Q: The target is Coenzyme PQQ synthesis protein D (PqqD) from Halomonas.
Target sequence: MSNPLLENTALLVRTPNLIAADLDGELVMMDAQAGCYYGISGVGTRAFELLETPISIDGLVEIITHEYEVGPETCRREMQAFVQALMENGLVRPVSQ
Starting binder sequence: MSEEELEEEVIPRSDRYYLFKHELPPIEGLEDIDFSDEEIVEEASRLLQEMIREREEEIRRLKRKRKGGDNAELYRFLYNIMKDVYKELNQ
The structures and binding outcomes discussed here all come from computer prediction, not from measurement. The first variant makes three substitutions in the starting binder: Pro12 to Ala, Tyr18 to Ser and Leu24 to Phe. Pro12, in strand 1, has no steady target contact. Tyr18, in strand 2, pairs backbone to backbone with the target's Ser41 and packs against it. Leu24, in the loop after that strand, pairs with the backbone of the target's Gly35 and packs on its Tyr37. What happens?

A: The variant is a better predicted binder, so it becomes the working design, and all three substitutions are carried forward. Ser18 keeps the backbone pairing with the target's Ser41 and adds a second hydrogen bond from its own backbone. Phe24 keeps both of Leu24's contacts, while Ala12 only grazes the target's Ala85. A larger nonpolar side chain over Tyr37 may help, but the three changes came together and none can be credited alone.

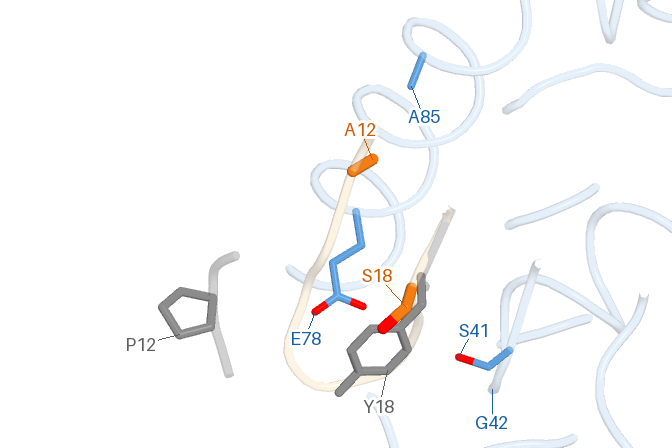
Tyr18 to Ser and Pro12 to Ala, with old side chains in gray, new ones in orange and the target's residues, including Ser41 and Ala85, in blue. These views use one predicted model apiece and draw its polar contacts as dashes; some don't hold up in repeat predictions, and the text doesn't count them.

Q: Next, Lys21 to Phe, Phe35 to Trp and Lys63 to Ile. Lys21 packs on the target's Cys36 and Tyr38, and Phe35 on its Ile19 and Ala32. Lys63, in helix 1, packs on the target's Asp24 and hydrogen-bonds to that residue's backbone. Does the trio help?

A: No, it is a poorer predicted binder, and the working design stays as it was. Phe21 and Trp35 touch the same target residues as their predecessors. Ile63 packs on the target's Leu23 and Asp24 but loses the hydrogen bond. Giving up a positive charge beside an acidic residue is a plausible cost, though the trio was only tried together.

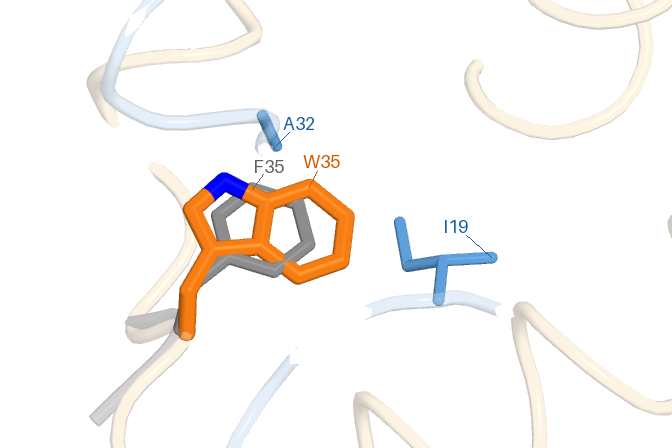
Phe35 to Trp, beside the target's Ile19 and Ala32.

Q: What about Ile11 to Asn, Leu19 to Asn and His22 to Leu? Ile11 packs on the target's Ala85. Leu19 packs on its Ile40, Ala85 and Leu86. His22 pairs with the backbone of its Tyr37.

A: This variant ranks lower than the working design, which is kept. Asn11 has no steady contact, and Asn19 holds on to the target's Ile40 but not to Ala85 or Leu86. Leu22 keeps the backbone pairing and also packs on Tyr37. The likely problem is polar asparagine placed against a nonpolar patch, although the contacts cannot separate the effects of positions 11 and 19.

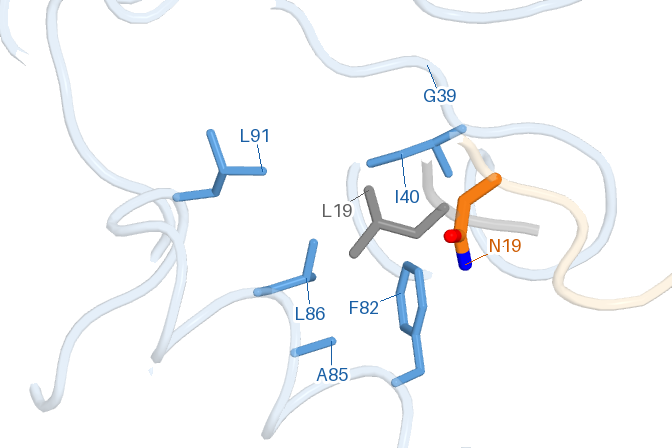
Leu19 to Asn, near the target's Ile40, Ala85 and Leu86.

Q: Now Tyr17 to Arg, Ser45 to Gln and Leu48 to Ile. Tyr17, in strand 2, packs on the target's Glu78, Met79 and Phe82 and hydrogen-bonds to the backbone of Glu78 and Phe82. Ser45 hydrogen-bonds to the backbone of the target's Ala20, and Leu48 packs on its Ala21 and Met30.

A: Binding is predicted to weaken greatly, and none of the three is kept. Arg17 has no steady target contact, and neighboring Arg16 loses its backbone pairing with the target's Val43. Gln45 and Ile48 still pack on the target. The result fits the loss of an aromatic anchor at position 17, but the other two changes may contribute.

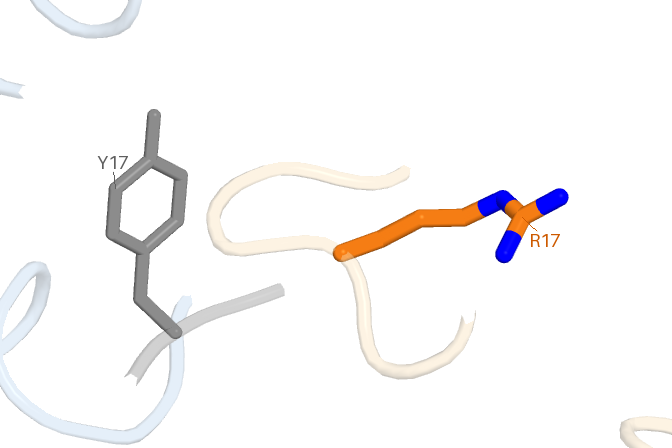
Tyr17 to Arg, with the old binder laid onto the new pose and no target residue close enough to be drawn.

Q: Four together: Phe24 to Tyr, Ile27 to Val, Leu48 to Ala and Arg60 to Glu. Phe24 pairs with the target's Gly35 and packs on Tyr37, which Ile27 lightly touches. Leu48 packs on the target's Ala21 and Met30, and Arg60 forms a salt bridge with its Asp24.

A: The complex is predicted to be strongly destabilized, so the working design is unchanged. Tyr24 keeps its place and reaches the target's Cys36 as well. Val27 has no steady contact, and Ala48 only brushes Ala21. Glu60 now sits near Asp24 with the same negative charge, and that repulsion is a likely contributor.

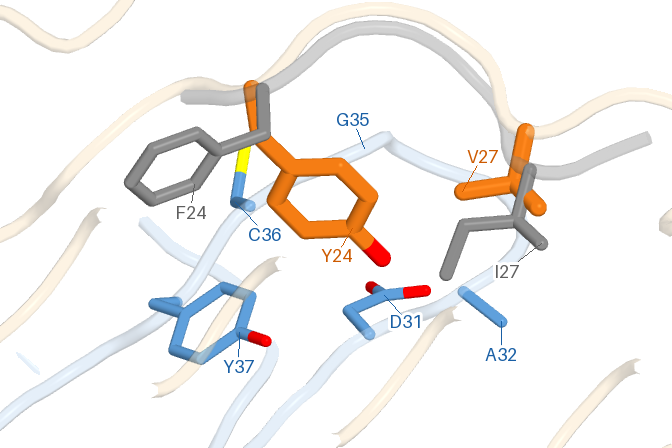
Phe24 to Tyr and Ile27 to Val, near the target's Gly35, Cys36 and Tyr37.

Q: Tyr17 changes again, this time to Glu, along with Phe35 to Ala and Leu74 to Phe. Tyr17 and Phe35 have the contacts already described. Leu74, in helix 2, packs on the target's Leu23.

A: The result is a poorer predicted binder, and the substitutions are dropped. Glu17 does no more than graze the target's Ser41. Ala35 loses the packing on Ile19 and Ala32, keeping only a hydrogen bond from its backbone to Asn17. Phe74 still packs on Leu23. A small or charged side chain probably cannot replace the aromatic rings at 17 and 35.

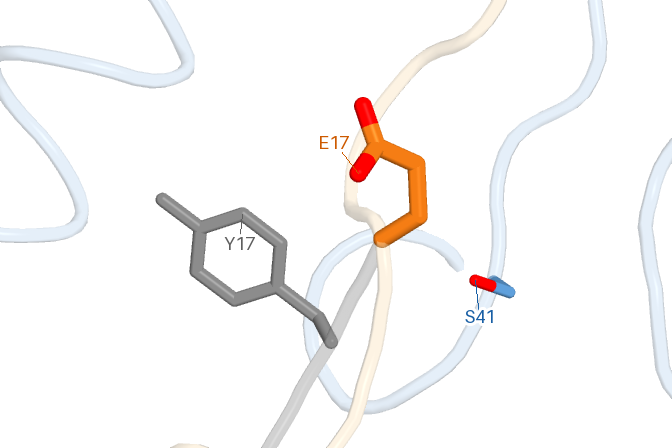
Tyr17 to Glu, near the target's Ser41, with the old binder laid onto the new pose.

Q: How do His22 to Asn, Ile52 to Phe and Asn71 to Asp fare? His22 pairs with the backbone of the target's Tyr37, Ile52 in helix 1 packs on its Leu23, and Asn71 touches nothing steadily.

A: The variant ranks level with the working design, which therefore stays. Asn22 adds a hydrogen bond to the target's Tyr37 and packs on it. Phe52 spreads over Ala21, Asp22 and Leu23. Asp71 still makes no steady contact. Elsewhere, Lys63 stops packing on Asp24 and Leu74 on Leu23, which may offset the gains.

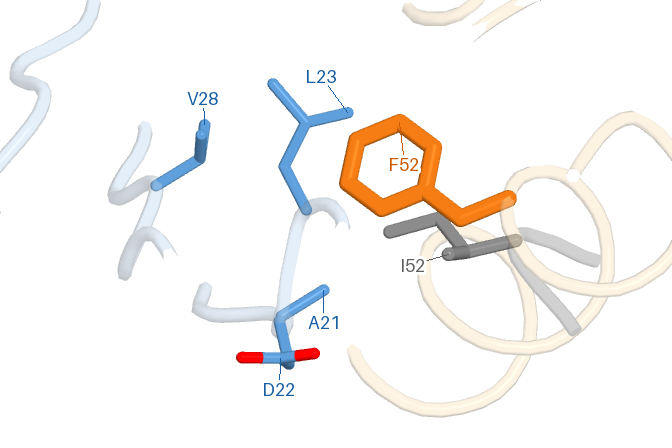
Ile52 to Phe, near the target's Ala21, Asp22 and Leu23.

Q: Another four: Ser14 to Thr, Ala44 to Arg, Lys63 to Glu and Tyr79 to Arg. Ser14 packs on the target's Glu78, Ala44 on its Ile19 and Tyr79 on its Tyr37. Lys63 sits against Asp24.

A: This set is predicted to weaken binding by a large margin, and the working design holds. Thr14 keeps its contact, Arg44 merely skims Ile19, and Arg79 has no steady contact. Glu63 lies near the target's Glu26, so like charges probably repel where a lysine had been favorable.

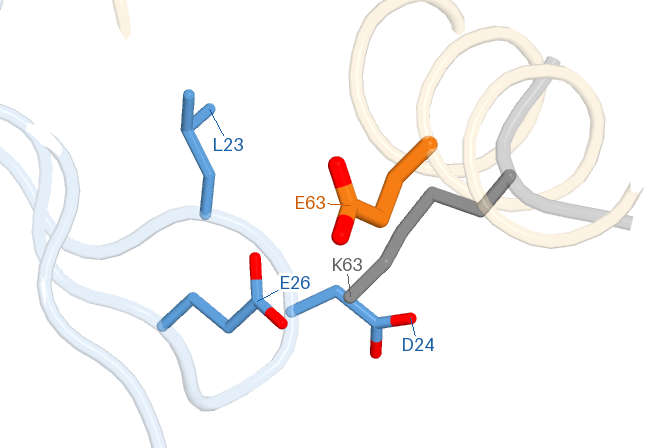
Lys63 to Glu, near the target's Leu23, Asp24 and Glu26.

Q: Ser18 goes back to Tyr, with Phe24 to Met and Ile52 to Leu. Ser18 makes two backbone hydrogen bonds with the target's Ser41. Phe24 packs on Tyr37 and Ile52 on Leu23.

A: It ranks lower, and the working design remains. Tyr18 keeps both backbone hydrogen bonds, Met24 keeps its pairing with Gly35 and its packing on Tyr37, and Leu52 still covers Leu23. These contacts do not explain the drop.

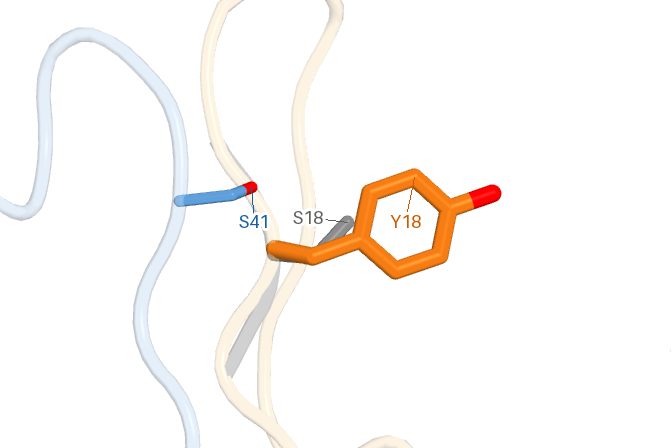
Ser18 to Tyr, beside the target's Ser41.

Q: Tyr17 to Lys, Phe20 to Tyr, Tyr75 to Leu and Tyr79 to Lys. Phe20 pairs with the backbone of the target's Gly39. Tyr75, in helix 2, hydrogen-bonds to Glu26 and packs on Val28 and Tyr37, where Tyr79 also packs.

A: The variant is a far poorer predicted binder, and nothing is carried forward. Tyr20 gains a hydrogen bond to the target's Glu26, yet Lys17 barely reaches Ser41, and Leu75 and Lys79 have no steady contacts. Losing three aromatic side chains from the interface likely outweighs one new hydrogen bond.

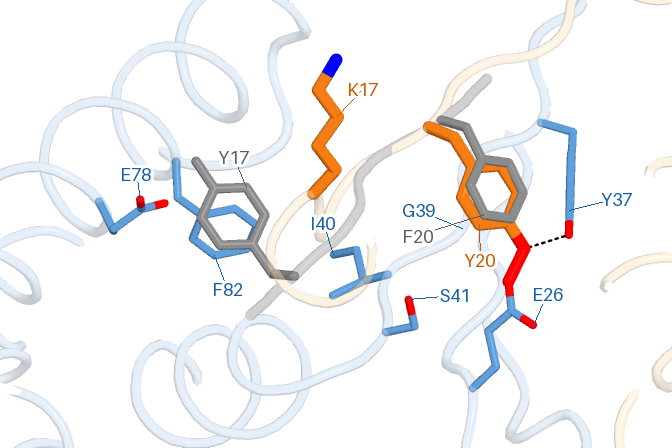
Tyr17 to Lys and Phe20 to Tyr, near the target's Glu26, Gly39, Glu78 and Phe82.

Q: Ser18 to Arg, Ala44 to Leu and Tyr75 to Gln: the old residues touch the target's Ser41, its Ile19, and its Glu26, Val28 and Tyr37, respectively. Is this any better?

A: It is predicted to destabilize the complex, so the working design stands. Arg18 keeps the backbone pairing with Ser41 but loses the second hydrogen bond. Leu44 still packs on Ile19, while Gln75 only touches Tyr37 in passing. Glutamine has no aromatic ring to lay against that tyrosine, which may be part of the cost.

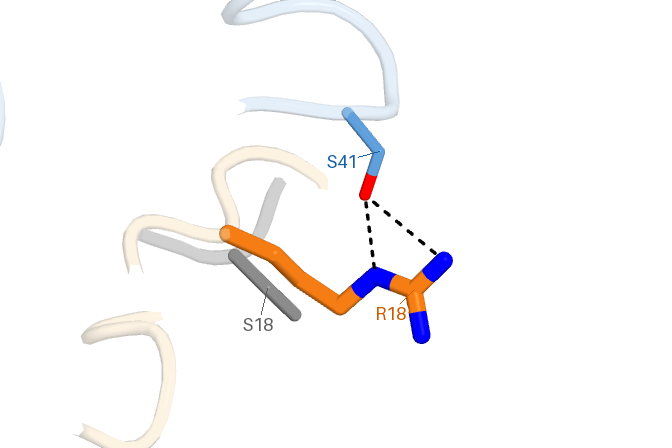
Ser18 to Arg, beside the target's Ser41.

Q: A set of milder changes: Phe20 to Leu, Ala44 to Val, Leu74 to Val and Tyr86 to Phe. Phe20 pairs with the target's Gly39, Ala44 packs on Ile19, Leu74 on Leu23, and Tyr86 in helix 2 on Ala32.

A: There is no real change in predicted binding, and the working design is retained. Leu20 keeps the backbone pairing and Val44 the packing on Ile19. Val74 reaches Leu23 only weakly, and Phe86 shifts to the target's Met30. All four replacements are nonpolar, which probably suits these surroundings.

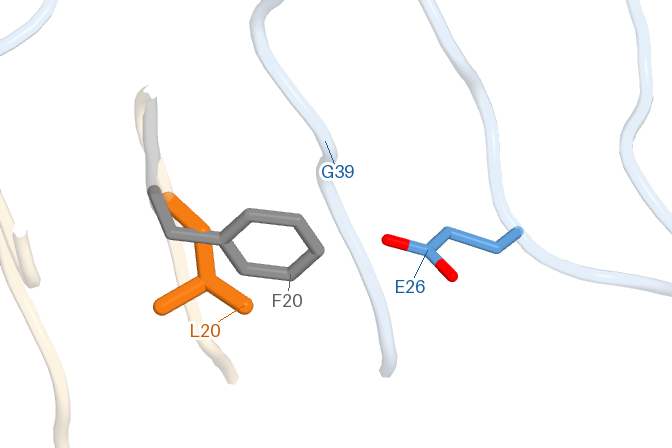
Phe20 to Leu, near the target's Glu26 and Gly39.

Q: Phe20 to Leu returns, now with Asp15 to Glu and Ala44 to Thr. Asp15 barely meets the target's Glu78, and the other two have the contacts just described.

A: Again the prediction is about even, and the working design does not change. Glu15 still only skirts Glu78, Leu20 keeps its pairing with Gly39, and Thr44 packs on Ile19. With the direct contacts preserved, a level result is unsurprising.

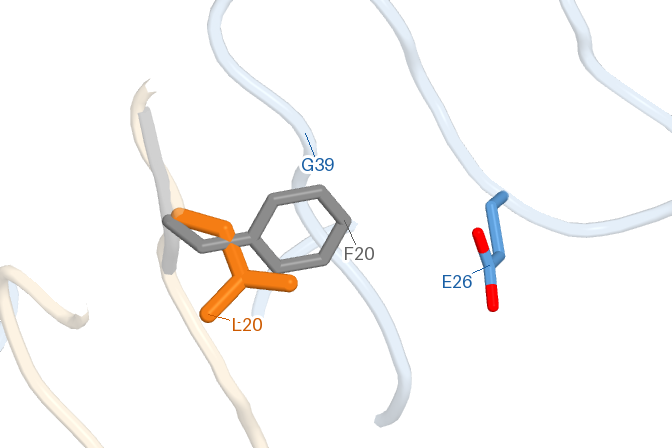
Phe20 to Leu, near the target's Glu26 and Gly39.

Q: Ser18 to Ala, Ile52 to Tyr and Leu78 to Phe. Ser18 bonds to the target's Ser41 through its backbone, Ile52 packs on Leu23, and Leu78 in helix 2 packs on Val28 and Tyr37.

A: Predicted binding is much weaker, and the variant is set aside. Ala18 keeps both backbone hydrogen bonds. Tyr52 packs on Ala21 and Leu23, and Phe78 on Leu23 and Tyr37. The direct contacts look well kept, so they do not account for so large a loss.

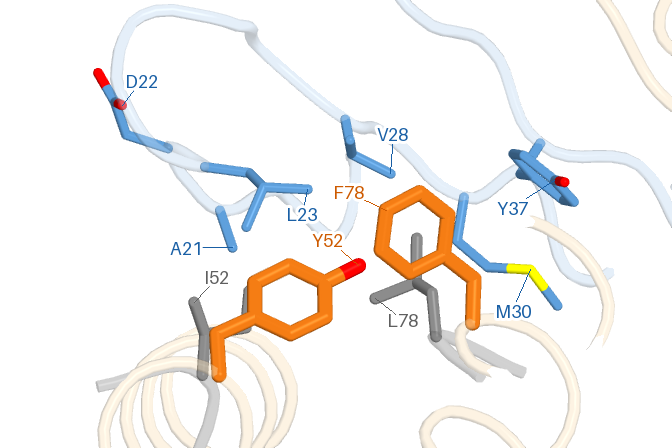
Ile52 to Tyr and Leu78 to Phe, near the target's Leu23, Val28 and Tyr37.

Q: Ile11 to Ser, Phe35 to Asn and Leu78 to Ile. The old residues pack on the target's Ala85, on its Ile19 and Ala32, and on its Val28 and Tyr37.

A: This one ranks far lower, leaving the working design in place. Ser11 has no steady contact, and Asn35 makes only slight ones, with Asn17, Asp31 and Gln33. Ile78 packs on Leu23 and Tyr37. Small polar side chains probably serve poorly where 11 and 35 had met nonpolar residues.

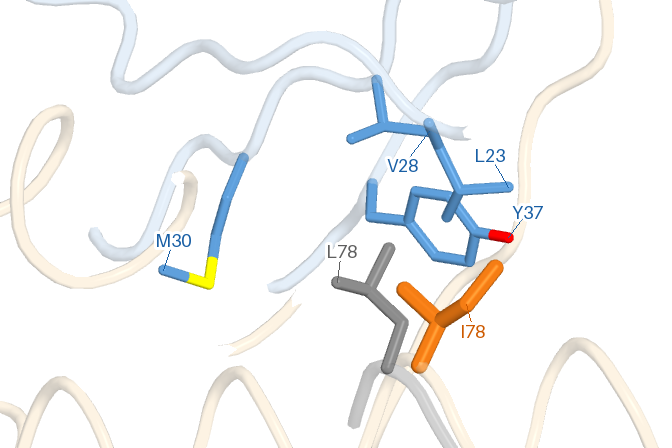
Leu78 to Ile, near the target's Leu23, Val28 and Tyr37.

Q: His22 to Val, Glu23 to Tyr, Ser45 to Ile and Glu56 to Arg. His22 pairs with the target's Tyr37, Glu23 packs on Cys36, Ser45 hydrogen-bonds to the backbone of Ala20, and Glu56 has no steady contact.

A: The variant is predicted to strengthen binding. It becomes the new working design, with all four substitutions carried forward. Val22 keeps the backbone pairing and also packs on Tyr37. Ile45 gives up its hydrogen bond but packs on the target's Ile19. Tyr23 touches Gly35 and Cys36 only lightly, and Arg56 meets nothing. Added nonpolar packing is a reasonable explanation, but no single change is isolated.

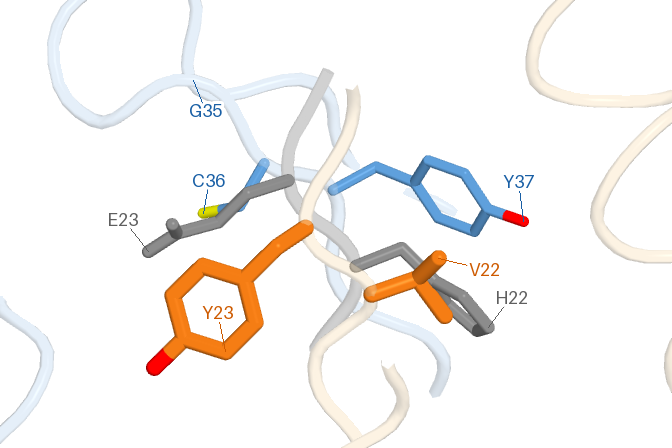
His22 to Val and Glu23 to Tyr, near the target's Gly35, Cys36 and Tyr37.

Q: On that new working design: Ile11 to Met, Ser14 to Lys, Arg66 to Trp and Tyr75 to Glu. Ile11 lightly touches the target's Ala85 and Asn89, and Ser14 packs on Glu78. Arg66 forms a salt bridge with Glu26, and Tyr75 makes a backbone hydrogen bond to Tyr37.

A: The complex is predicted to be far less stable, and the substitutions are rejected. Met11, Lys14 and Trp66 have no steady contacts, and Glu75 barely meets Tyr37. Tryptophan carries no charge to pair with Glu26, a likely part of the loss.

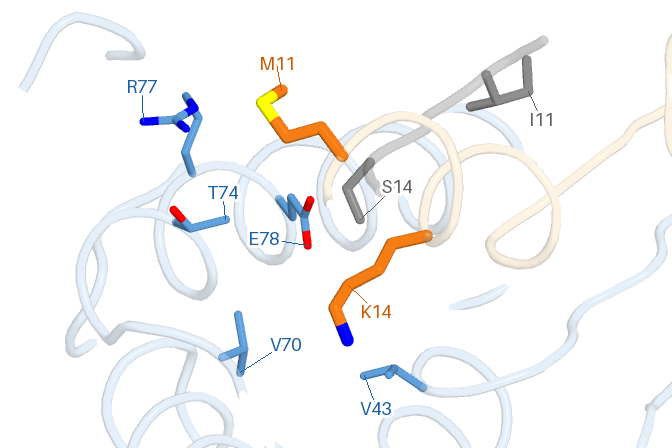
Ile11 to Met and Ser14 to Lys, near the target's Val43, Val70 and Glu78, with the old binder laid onto the new pose.

Q: Which design is best overall?

A: It is the one that brought in Val22, Tyr23, Ile45 and Arg56 on top of Ala12, Ser18 and Phe24. It ranks far above the starting binder in the predictions.
Best design sequence: MSEEELEEEVIARSDRYSLFKVYFPPIEGLEDIDFSDEEIVEEAIRLLQEMIRERREEIRRLKRKRKGGDNAELYRFLYNIMKDVYKELNQ

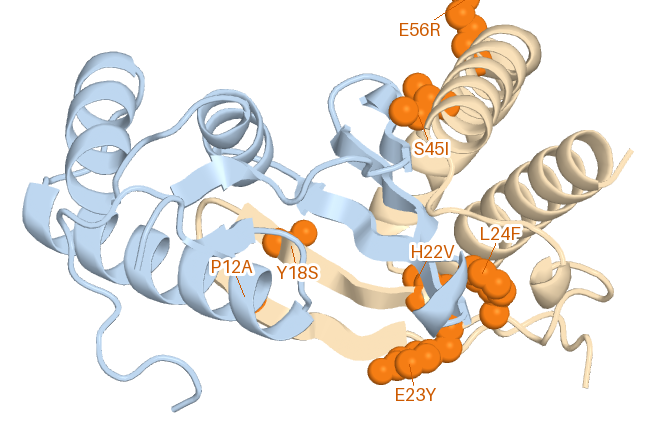
The whole complex, with the target in pale blue, the binder in pale orange and the side chains that differ from the start as orange spheres.

Q: What, then, does this target want from a binder?

A: The predictions favor an aromatic residue at 17, against the target's Glu78, Met79 and Phe82: Arg, Glu and Lys all lost those contacts, in variants that ranked lower. Nonpolar side chains are favored at 19, over Ile40, Ala85 and Leu86, and at 35, over Ile19 and Ala32. In helix 1, Ile45, Leu48 and Ile52 offer similar cover to Ile19, Ala21, Met30 and Leu23. Position 44 tolerates Val or Thr, and position 20 tolerates Leu.

Basic residues at 60, 63 and 66 suit the target's acidic Asp24 and Glu26; acidic replacements at 60 and 63 are best avoided. Phe24 and Tyr75 also look worth keeping near Tyr37, as does Ser18 beside Ser41, though the reason for serine is unclear. Nearly all of this evidence comes from grouped substitutions, so each position's share remains uncertain.